Student: The target is the ribonuclease P protein component from Bacillota.

Target sequence: MKKTYVIKQNHEFRRLYHRGKSVANRYLVLYCLKNRLGHNRLGLTVSAKYGCAVERNRAKRLFREAYRLHEAEFKPGFDFVLVARARMQGASCADVEKALLKAARDLHVVQDVKEGMNG

Starting antibody Fv, numbered sequentially along each chain: VH: EVQLVESGGGLVKPGGSLRLSCAASGFTFDLYSFNWVRQAPGKGLEWVGRIFEEIIGSPTDYAAPVKGRFTISRDDSKNTLYLQMNSLKSEDTAVYYCTTTQPFSGGGSYFNYWGQGTLVTVSS VL: QSVLTQPPSVSGAPGQRVTISCTGSSSDFEYLENVYWYQQLPGTAPKLIIYGDNKRPSGVPDRFSASKSGPSASLAITGLQAEDEADYYCQSVTDSENDPTVFGTGTKVTVL

The two are predicted to dock like this:
Amino acid sequence: MKKTYVIKQNHEFRRLYHRGKSVANRYLVLYCLKNRLGHNRLGLTVSAKYGCAVERNRAKRLFREAYRLHEAEFKPGFDFVLVARARMQGASCADVEKALLKAARDLHVVQDVKEGMNG
Amino acid sequence: EVQLVESGGGLVKPGGSLRLSCAASGFTFDLYSFNWVRQAPGKGLEWVGRIFEEIIGSPTDYAAPVKGRFTISRDDSKNTLYLQMNSLKSEDTAVYYCTTTQPFSGGGSYFNYWGQGTLVTVSS
Amino acid sequence: QSVLTQPPSVSGAPGQRVTISCTGSSSDFEYLENVYWYQQLPGTAPKLIIYGDNKRPSGVPDRFSASKSGPSASLAITGLQAEDEADYYCQSVTDSENDPTVFGTGTKVTVL
């Protein structure tokens, strides 16, 4: 993610859980919070109850790939956290992409072609 | 809709322990975060602590006056929230409320569902 | 130390307008980004009446409204009714794990 940085520290995740807007669908929960950094940041949460280490790592890879493919479509200046729901096990990359974009549109953090020029 | 019912309040001597329960119904429990808020007789509202959603691993936070003495836990199989209170002091005397925010309500950390409270009295 | 200060009491006659201020006194509140308001009738649990700066939950009359500017927020009650006699608390948030949720000092509204 060339223009998006990684959220690593626990207190940064907790800030989004505490103050962020969120939406859930079948596969995921997306948290978002505006930042003052001029760029986006992305955190990934896959709990121990989701599955084994292999399954959790696959979930994280699906999230990274879905976000990377659509990174330019996201509004700048936001922190995001993606949380995997149990039904995401067995989901394809295309399933996760659709779920991510739906959640992002519902949170109004996707640039529209016309509205992306917010001028 | 969400319903919250606290129980377990009562009279306890200083240094004692008490466990409060908050039975919850009408929702998908694992997607809710929960808070304990207390109110000393004739005083204002004071945040005690919180436990986040099960889906993110249920981390907890505590107010400074109770940290190390109080423990919040949740049992999602029973839809029940707990507050374990140890080393109780007279200043812990209050009505204790469990509270939550409906998930996916547009963000923020506010409390739109409250139980009716349970009284804890810490007295010699 | 994060503090939200409210007047201890305000009063008004039925039909009048009253306002309740809520002012942050620490650097955590130089801008109140999230302000919520609660009504607590005598002997009852608090009830949310304002969220999202000026949104009302279902069942809260439109005579309750709120505003904010900088470190301050205000709740207005127009058309004051006897049933509005209660304690009112503002609430905001901080980035502190030790103090993430801060309630105001509380205001008693008396209907004359």

Tutor: Every structure and every conclusion about binding here comes from computational prediction, not measurement.

Student: What does F to H at position 104 of VH do?

Tutor: VH F104, in CDR-H3, rests against target V23 and A24. The mutant is predicted to bind better and becomes the running best. Histidine keeps the V23 contact. Its polar ring may suit this edge of the site, though the contacts don't explain the gain.

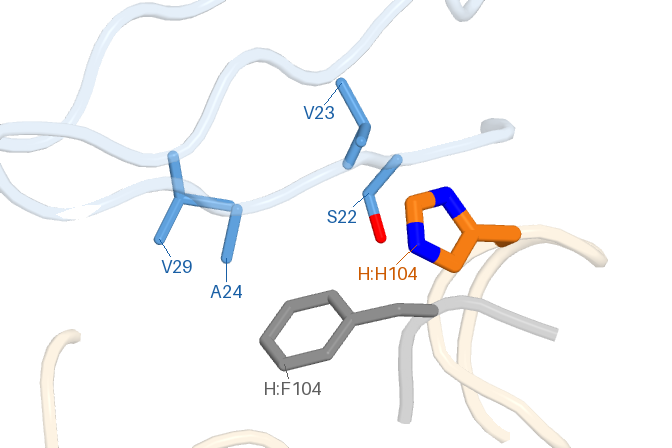
F to H at VH position 104 near target S22, V23 and A24, with the old side chain gray, the new orange and the target blue. Each close-up shows one of several predicted models, with close polar atoms joined by dashes; the text counts only contacts that most of the models share.

Student: What about F to Y at position 52 and I to L at position 56, both in VH?

Tutor: Both CDR-H2 residues lie against target Y17, and VH I56 also meets target V83. The modelled interaction gets stronger, so both mutations carry forward. Those contacts persist, VH L56 adds target Y31, and CDR-H3 gains backbone hydrogen bonds to target S22 and A24. A snugger hydrophobic fit may help, but neither mutation can be credited alone.

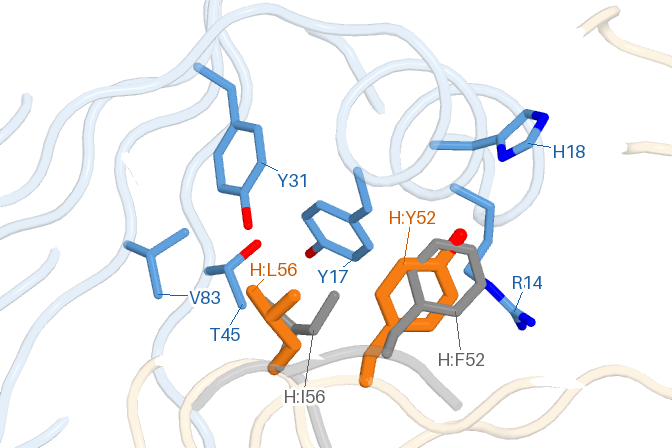
The mutations at VH positions 52 and 56 beside target Y17, Y31 and V83.

Student: And in VL, E to T at position 33 with T to S at position 94?

Tutor: VL E33 forms a salt bridge with target K21, and VL T94 makes a backbone hydrogen bond with target H18. The pair is predicted to destabilize the complex greatly. The threonine finds no steady partner, and the serine only grazes target R19. Removing an acid from beside a basic surface may contribute.

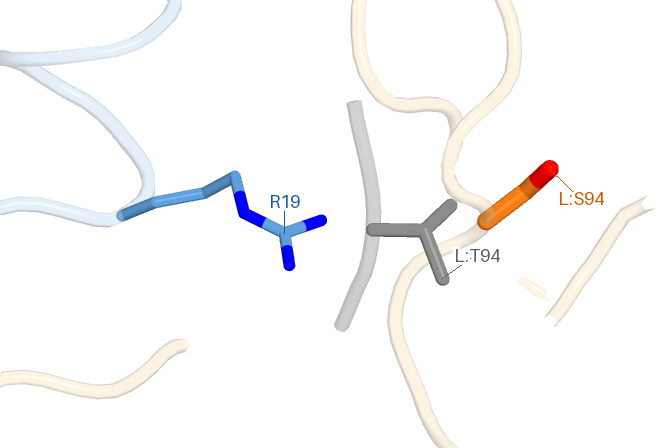
T to S at VL position 94 beside target R19.

Student: How about E to T at position 53 of VH and E to R at position 97 of VL?

Tutor: These glutamates only brush target Y31 and H11, respectively. The mutant underperforms badly in silico. The threonine has no lasting contact, the arginine still brushes target H11, and VH H104 loses its hydrogen bonds. The added positive charge plausibly suits this basic target poorly.

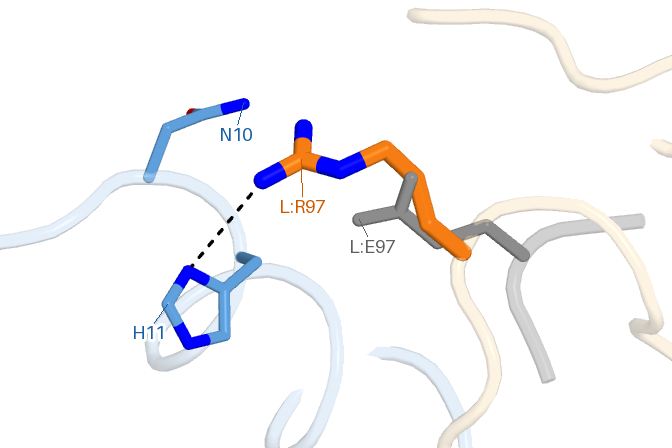
E to R at VL position 97 near target N10 and H11.

Student: Suppose VH takes G to R at position 57 and S to L at position 105, while VL takes V to I at position 93 and T to E at position 94?

Tutor: VH G57 grazes target S47, and VH S105 pairs backbones with target S22. VL V93 rests on target H18 and R19, and VL T94 bonds to that histidine. Predicted binding is far worse. The pose shifts: the arginine lies along target T45 to S47, the leucine loses contact, and VH R50 loses its bond to target H18. The new contacts apparently fail to repay those displaced.

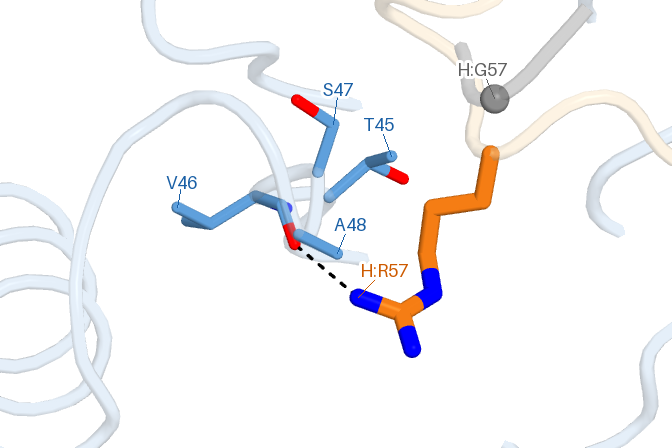
G to R at VH position 57 beside target T45, V46 and S47.

Student: What of R to H at position 50 and S to E at position 105 in VH, plus Y to R at position 31 and D to P at position 95 in VL?

Tutor: VH R50 hydrogen-bonds to target H18, and VH S105 to target S22. VL Y31 leans on target R19, while VL D95 forms salt bridges with target R15 and R19. The set is predicted to be severely damaging. These interactions all fade, and VL R31 sits near target R36, where like charges probably repel.

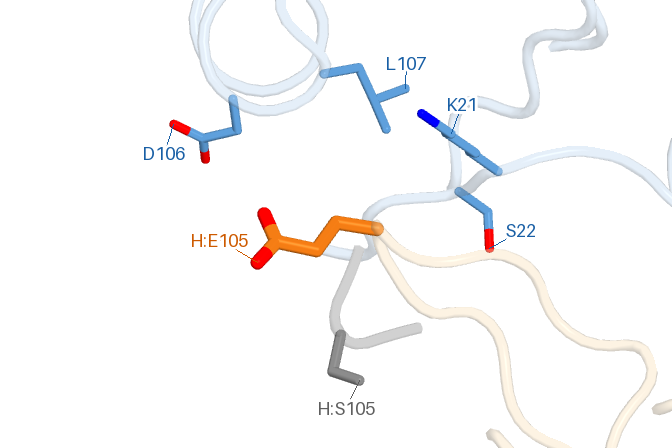
S to E at VH position 105 near target K21 and S22, with the old binder laid onto the new pose.

Student: Take G to P at position 106 and G to A at position 108 in VH, with D to I at position 95 and P to M at position 100 in VL?

Tutor: VH G106 pairs backbones with target S22, and VH G108 skims target G20 and K21. VL D95 holds target R15 and R19, and VL P100 grips target H18. The modelled interaction gets much weaker. The replacements make glancing contact at most. Proline has no backbone NH to donate and isoleucine no charge, so either could contribute.

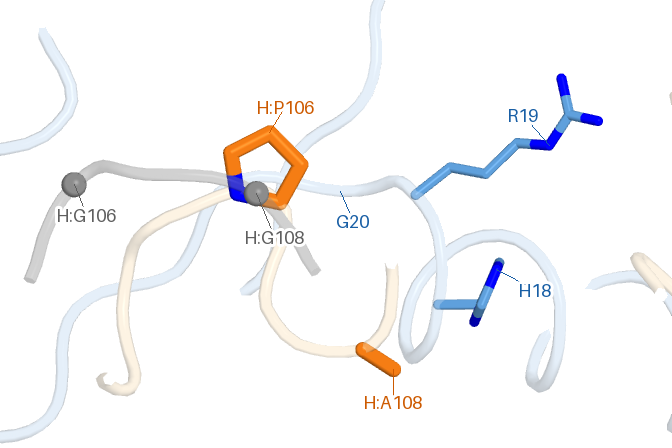
The mutations at VH positions 106 and 108 near target H18, R19 and G20, with the old binder laid onto the new pose.

Student: What happens with H to Y at position 104 of VH?

Tutor: In the running best, VH H104 hydrogen-bonds to target S22 and A24 and touches target V23, V29 and Y31. Tyrosine is predicted to be tolerated, with no real change, so histidine stays. The new ring covers much the same patch without those bonds, suggesting that packing can compensate.

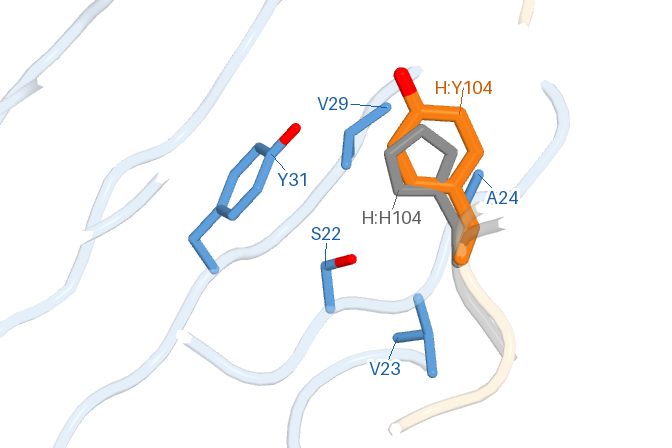
H to Y at VH position 104 beside target S22, V23, A24 and V29.

Student: And I to L at position 55 with P to S at position 59, in VH?

Tutor: VH I55 sits against target V83, and VH P59 against target R14. The mutant is predicted to bind far worse. Leucine keeps its partner and adds target R85, but serine hardly reaches target R14, and CDR-H3 loses backbone bonds. Proline may help hold CDR-H2 in shape.

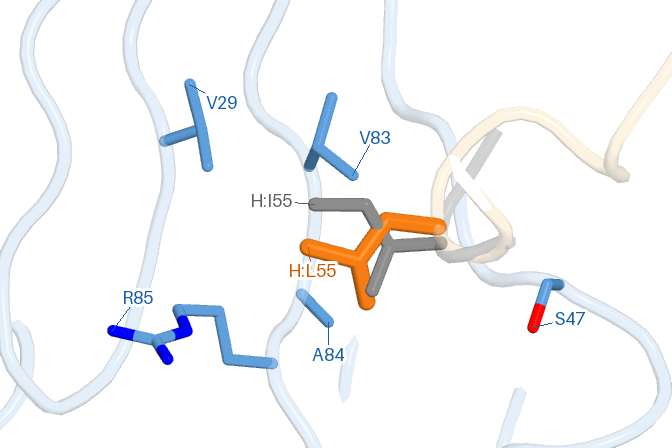
I to L at VH position 55 near target V83 and R85.

Student: What about L to F at position 56 of VH?

Tutor: VH L56 nestles among target Y17, Y31 and V83. This mutation is predicted to be highly damaging. No reliable binding arrangement emerges, so there are no new contacts to read. A site that accepts isoleucine and leucine may be too tight for a ring.

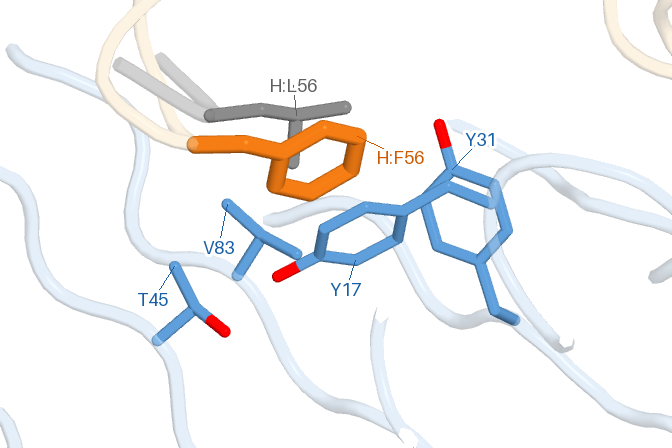
L to F at VH position 56 among target Y17, Y31 and V83.

Student: And R to A at position 50 of VH?

Tutor: VH R50 both presses against target H18 and hydrogen-bonds to it. The mutant underperforms in silico. Alanine scarcely reaches the histidine, while VH W47 and Y52 take up contact with it, perhaps softening the loss.

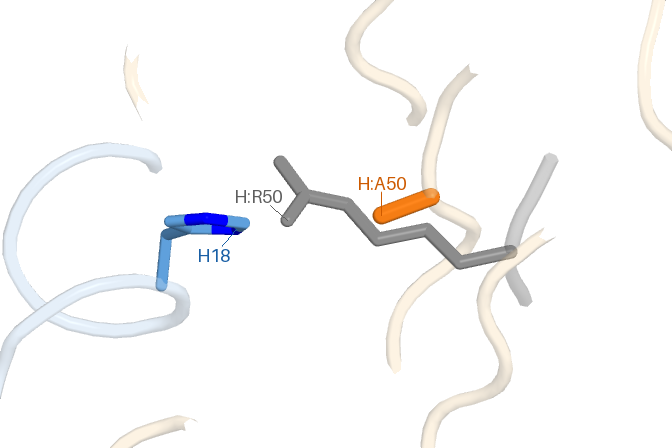
R to A at VH position 50 beside target H18.

Student: How does L to V at position 31 of VH fare?

Tutor: VH L31, in CDR-H1, lies against target R85. Valine is predicted to destabilize the complex sharply. It only grazes the arginine, and CDR-H3 loses bonds to target S22 and A24. This position probably needs a longer reach.

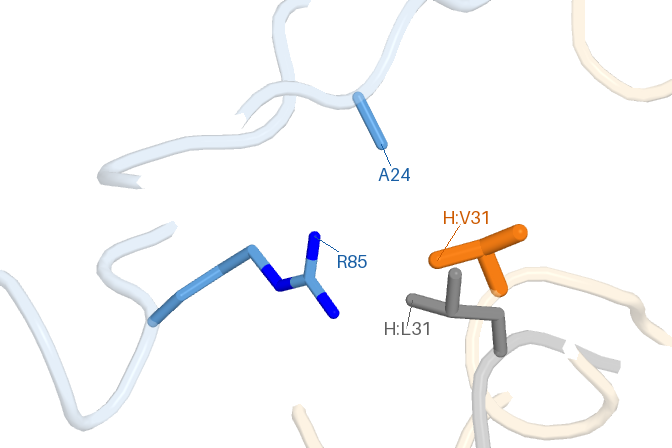
L to V at VH position 31 near target A24 and R85.

Student: Consider Y to L at position 52, I to N at position 55 and G to L at position 106 in VH, with D to Y at position 95 in VL?

Tutor: In order, the old residues engage target Y17, V83, S22, and the R15 and R19 pair. The modelled interaction gets far weaker. VH L52 still meets target Y17, but VH N55 and L106 make only faint contacts, and VL Y95 touches target R19 without salt bridges. Lost hydrophobic packing and charge pairing may both matter.

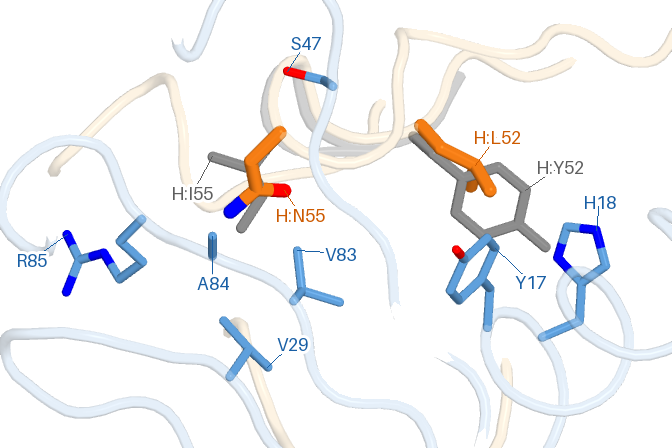
The mutations at VH positions 52 and 55 near target Y17, H18 and V83.

Student: What about Y to V at position 52 of VH alone?

Tutor: VH Y52 rests on target Y17. Valine is predicted to bind much worse, and the model finds no trustworthy placement. A short, branched side chain probably cannot replace the ring's broad surface.

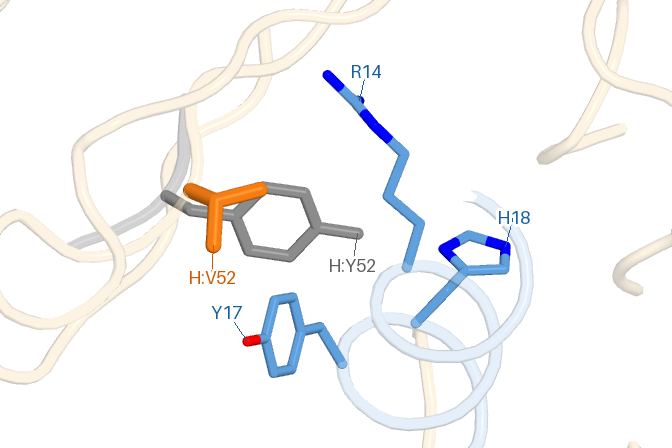
Y to V at VH position 52 near target R14, Y17 and H18.

Student: And L to E at position 31 of VH, with three VL mutations: N to Y at position 34, V to L at position 93 and N to D at position 98?

Tutor: VH L31 touches target R85, VL V93 touches target H18 and R19, and neither asparagine has a steady partner. The combination is predicted to be advantageous and becomes the running best. VH E31 forms a salt bridge with target R85, and VL Y34 lies against target R19 and bonds to its backbone. VL L93 keeps the old contacts, while VL D98 makes none. Charge pairing and added packing likely help, though no mutation is isolated.

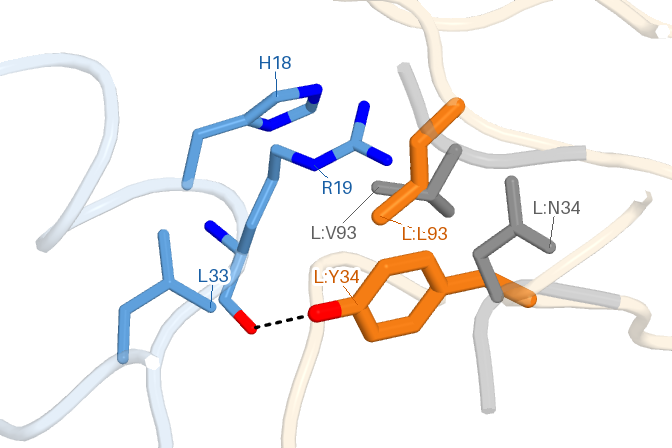
The mutations at VL positions 34 and 93 near target H18 and R19.

Student: Which design is best overall?

Tutor: That mutant, which far outperforms the start in silico and has a confidently predicted interface: VH: EVQLVESGGGLVKPGGSLRLSCAASGFTFDEYSFNWVRQAPGKGLEWVGRIYEEILGSPTDYAAPVKGRFTISRDDSKNTLYLQMNSLKSEDTAVYYCTTTQPHSGGGSYFNYWGQGTLVTVSS VL: QSVLTQPPSVSGAPGQRVTISCTGSSSDFEYLEYVYWYQQLPGTAPKLIIYGDNKRPSGVPDRFSASKSGPSASLAITGLQAEDEADYYCQSLTDSEDDPTVFGTGTKVTVL

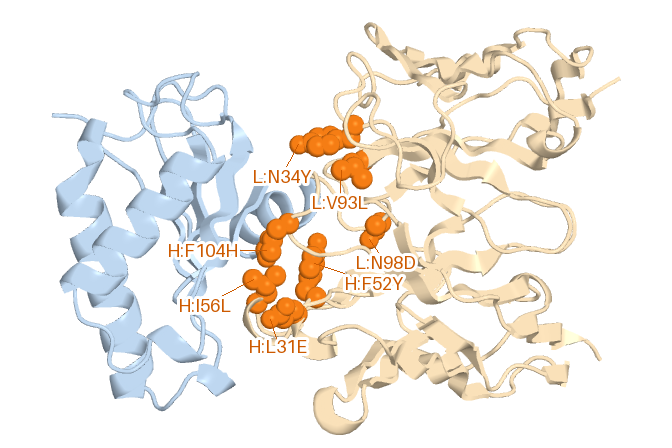
The final complex, with the target pale blue, the binder pale orange and side chains that differ from the start as orange spheres.

Student: So what does this target want from a binder?

Tutor: The predictions favor acids facing its arginines: VH E31 at target R85, VH D61 at target R14, and VL E33 and D95 at target R19, with the aspartate also reaching target R15. Target H18 is best surrounded by hydrogen bonds and packing, from VH R50 and S109 and VL L93 and P100, with VL Y34 on neighboring target R19.

For target Y17 and V83, they favor an aromatic ring at VH position 52 and aliphatic side chains at 55 and 56. Histidine or tyrosine at VH position 104 covers target S22 to A24.

They disfavor shortening VH positions 31, 50 or 52, or putting phenylalanine at 56. Less certainly, since these mutations come in groups, they argue against removing acids, adding arginines or replacing the loops' glycines and prolines.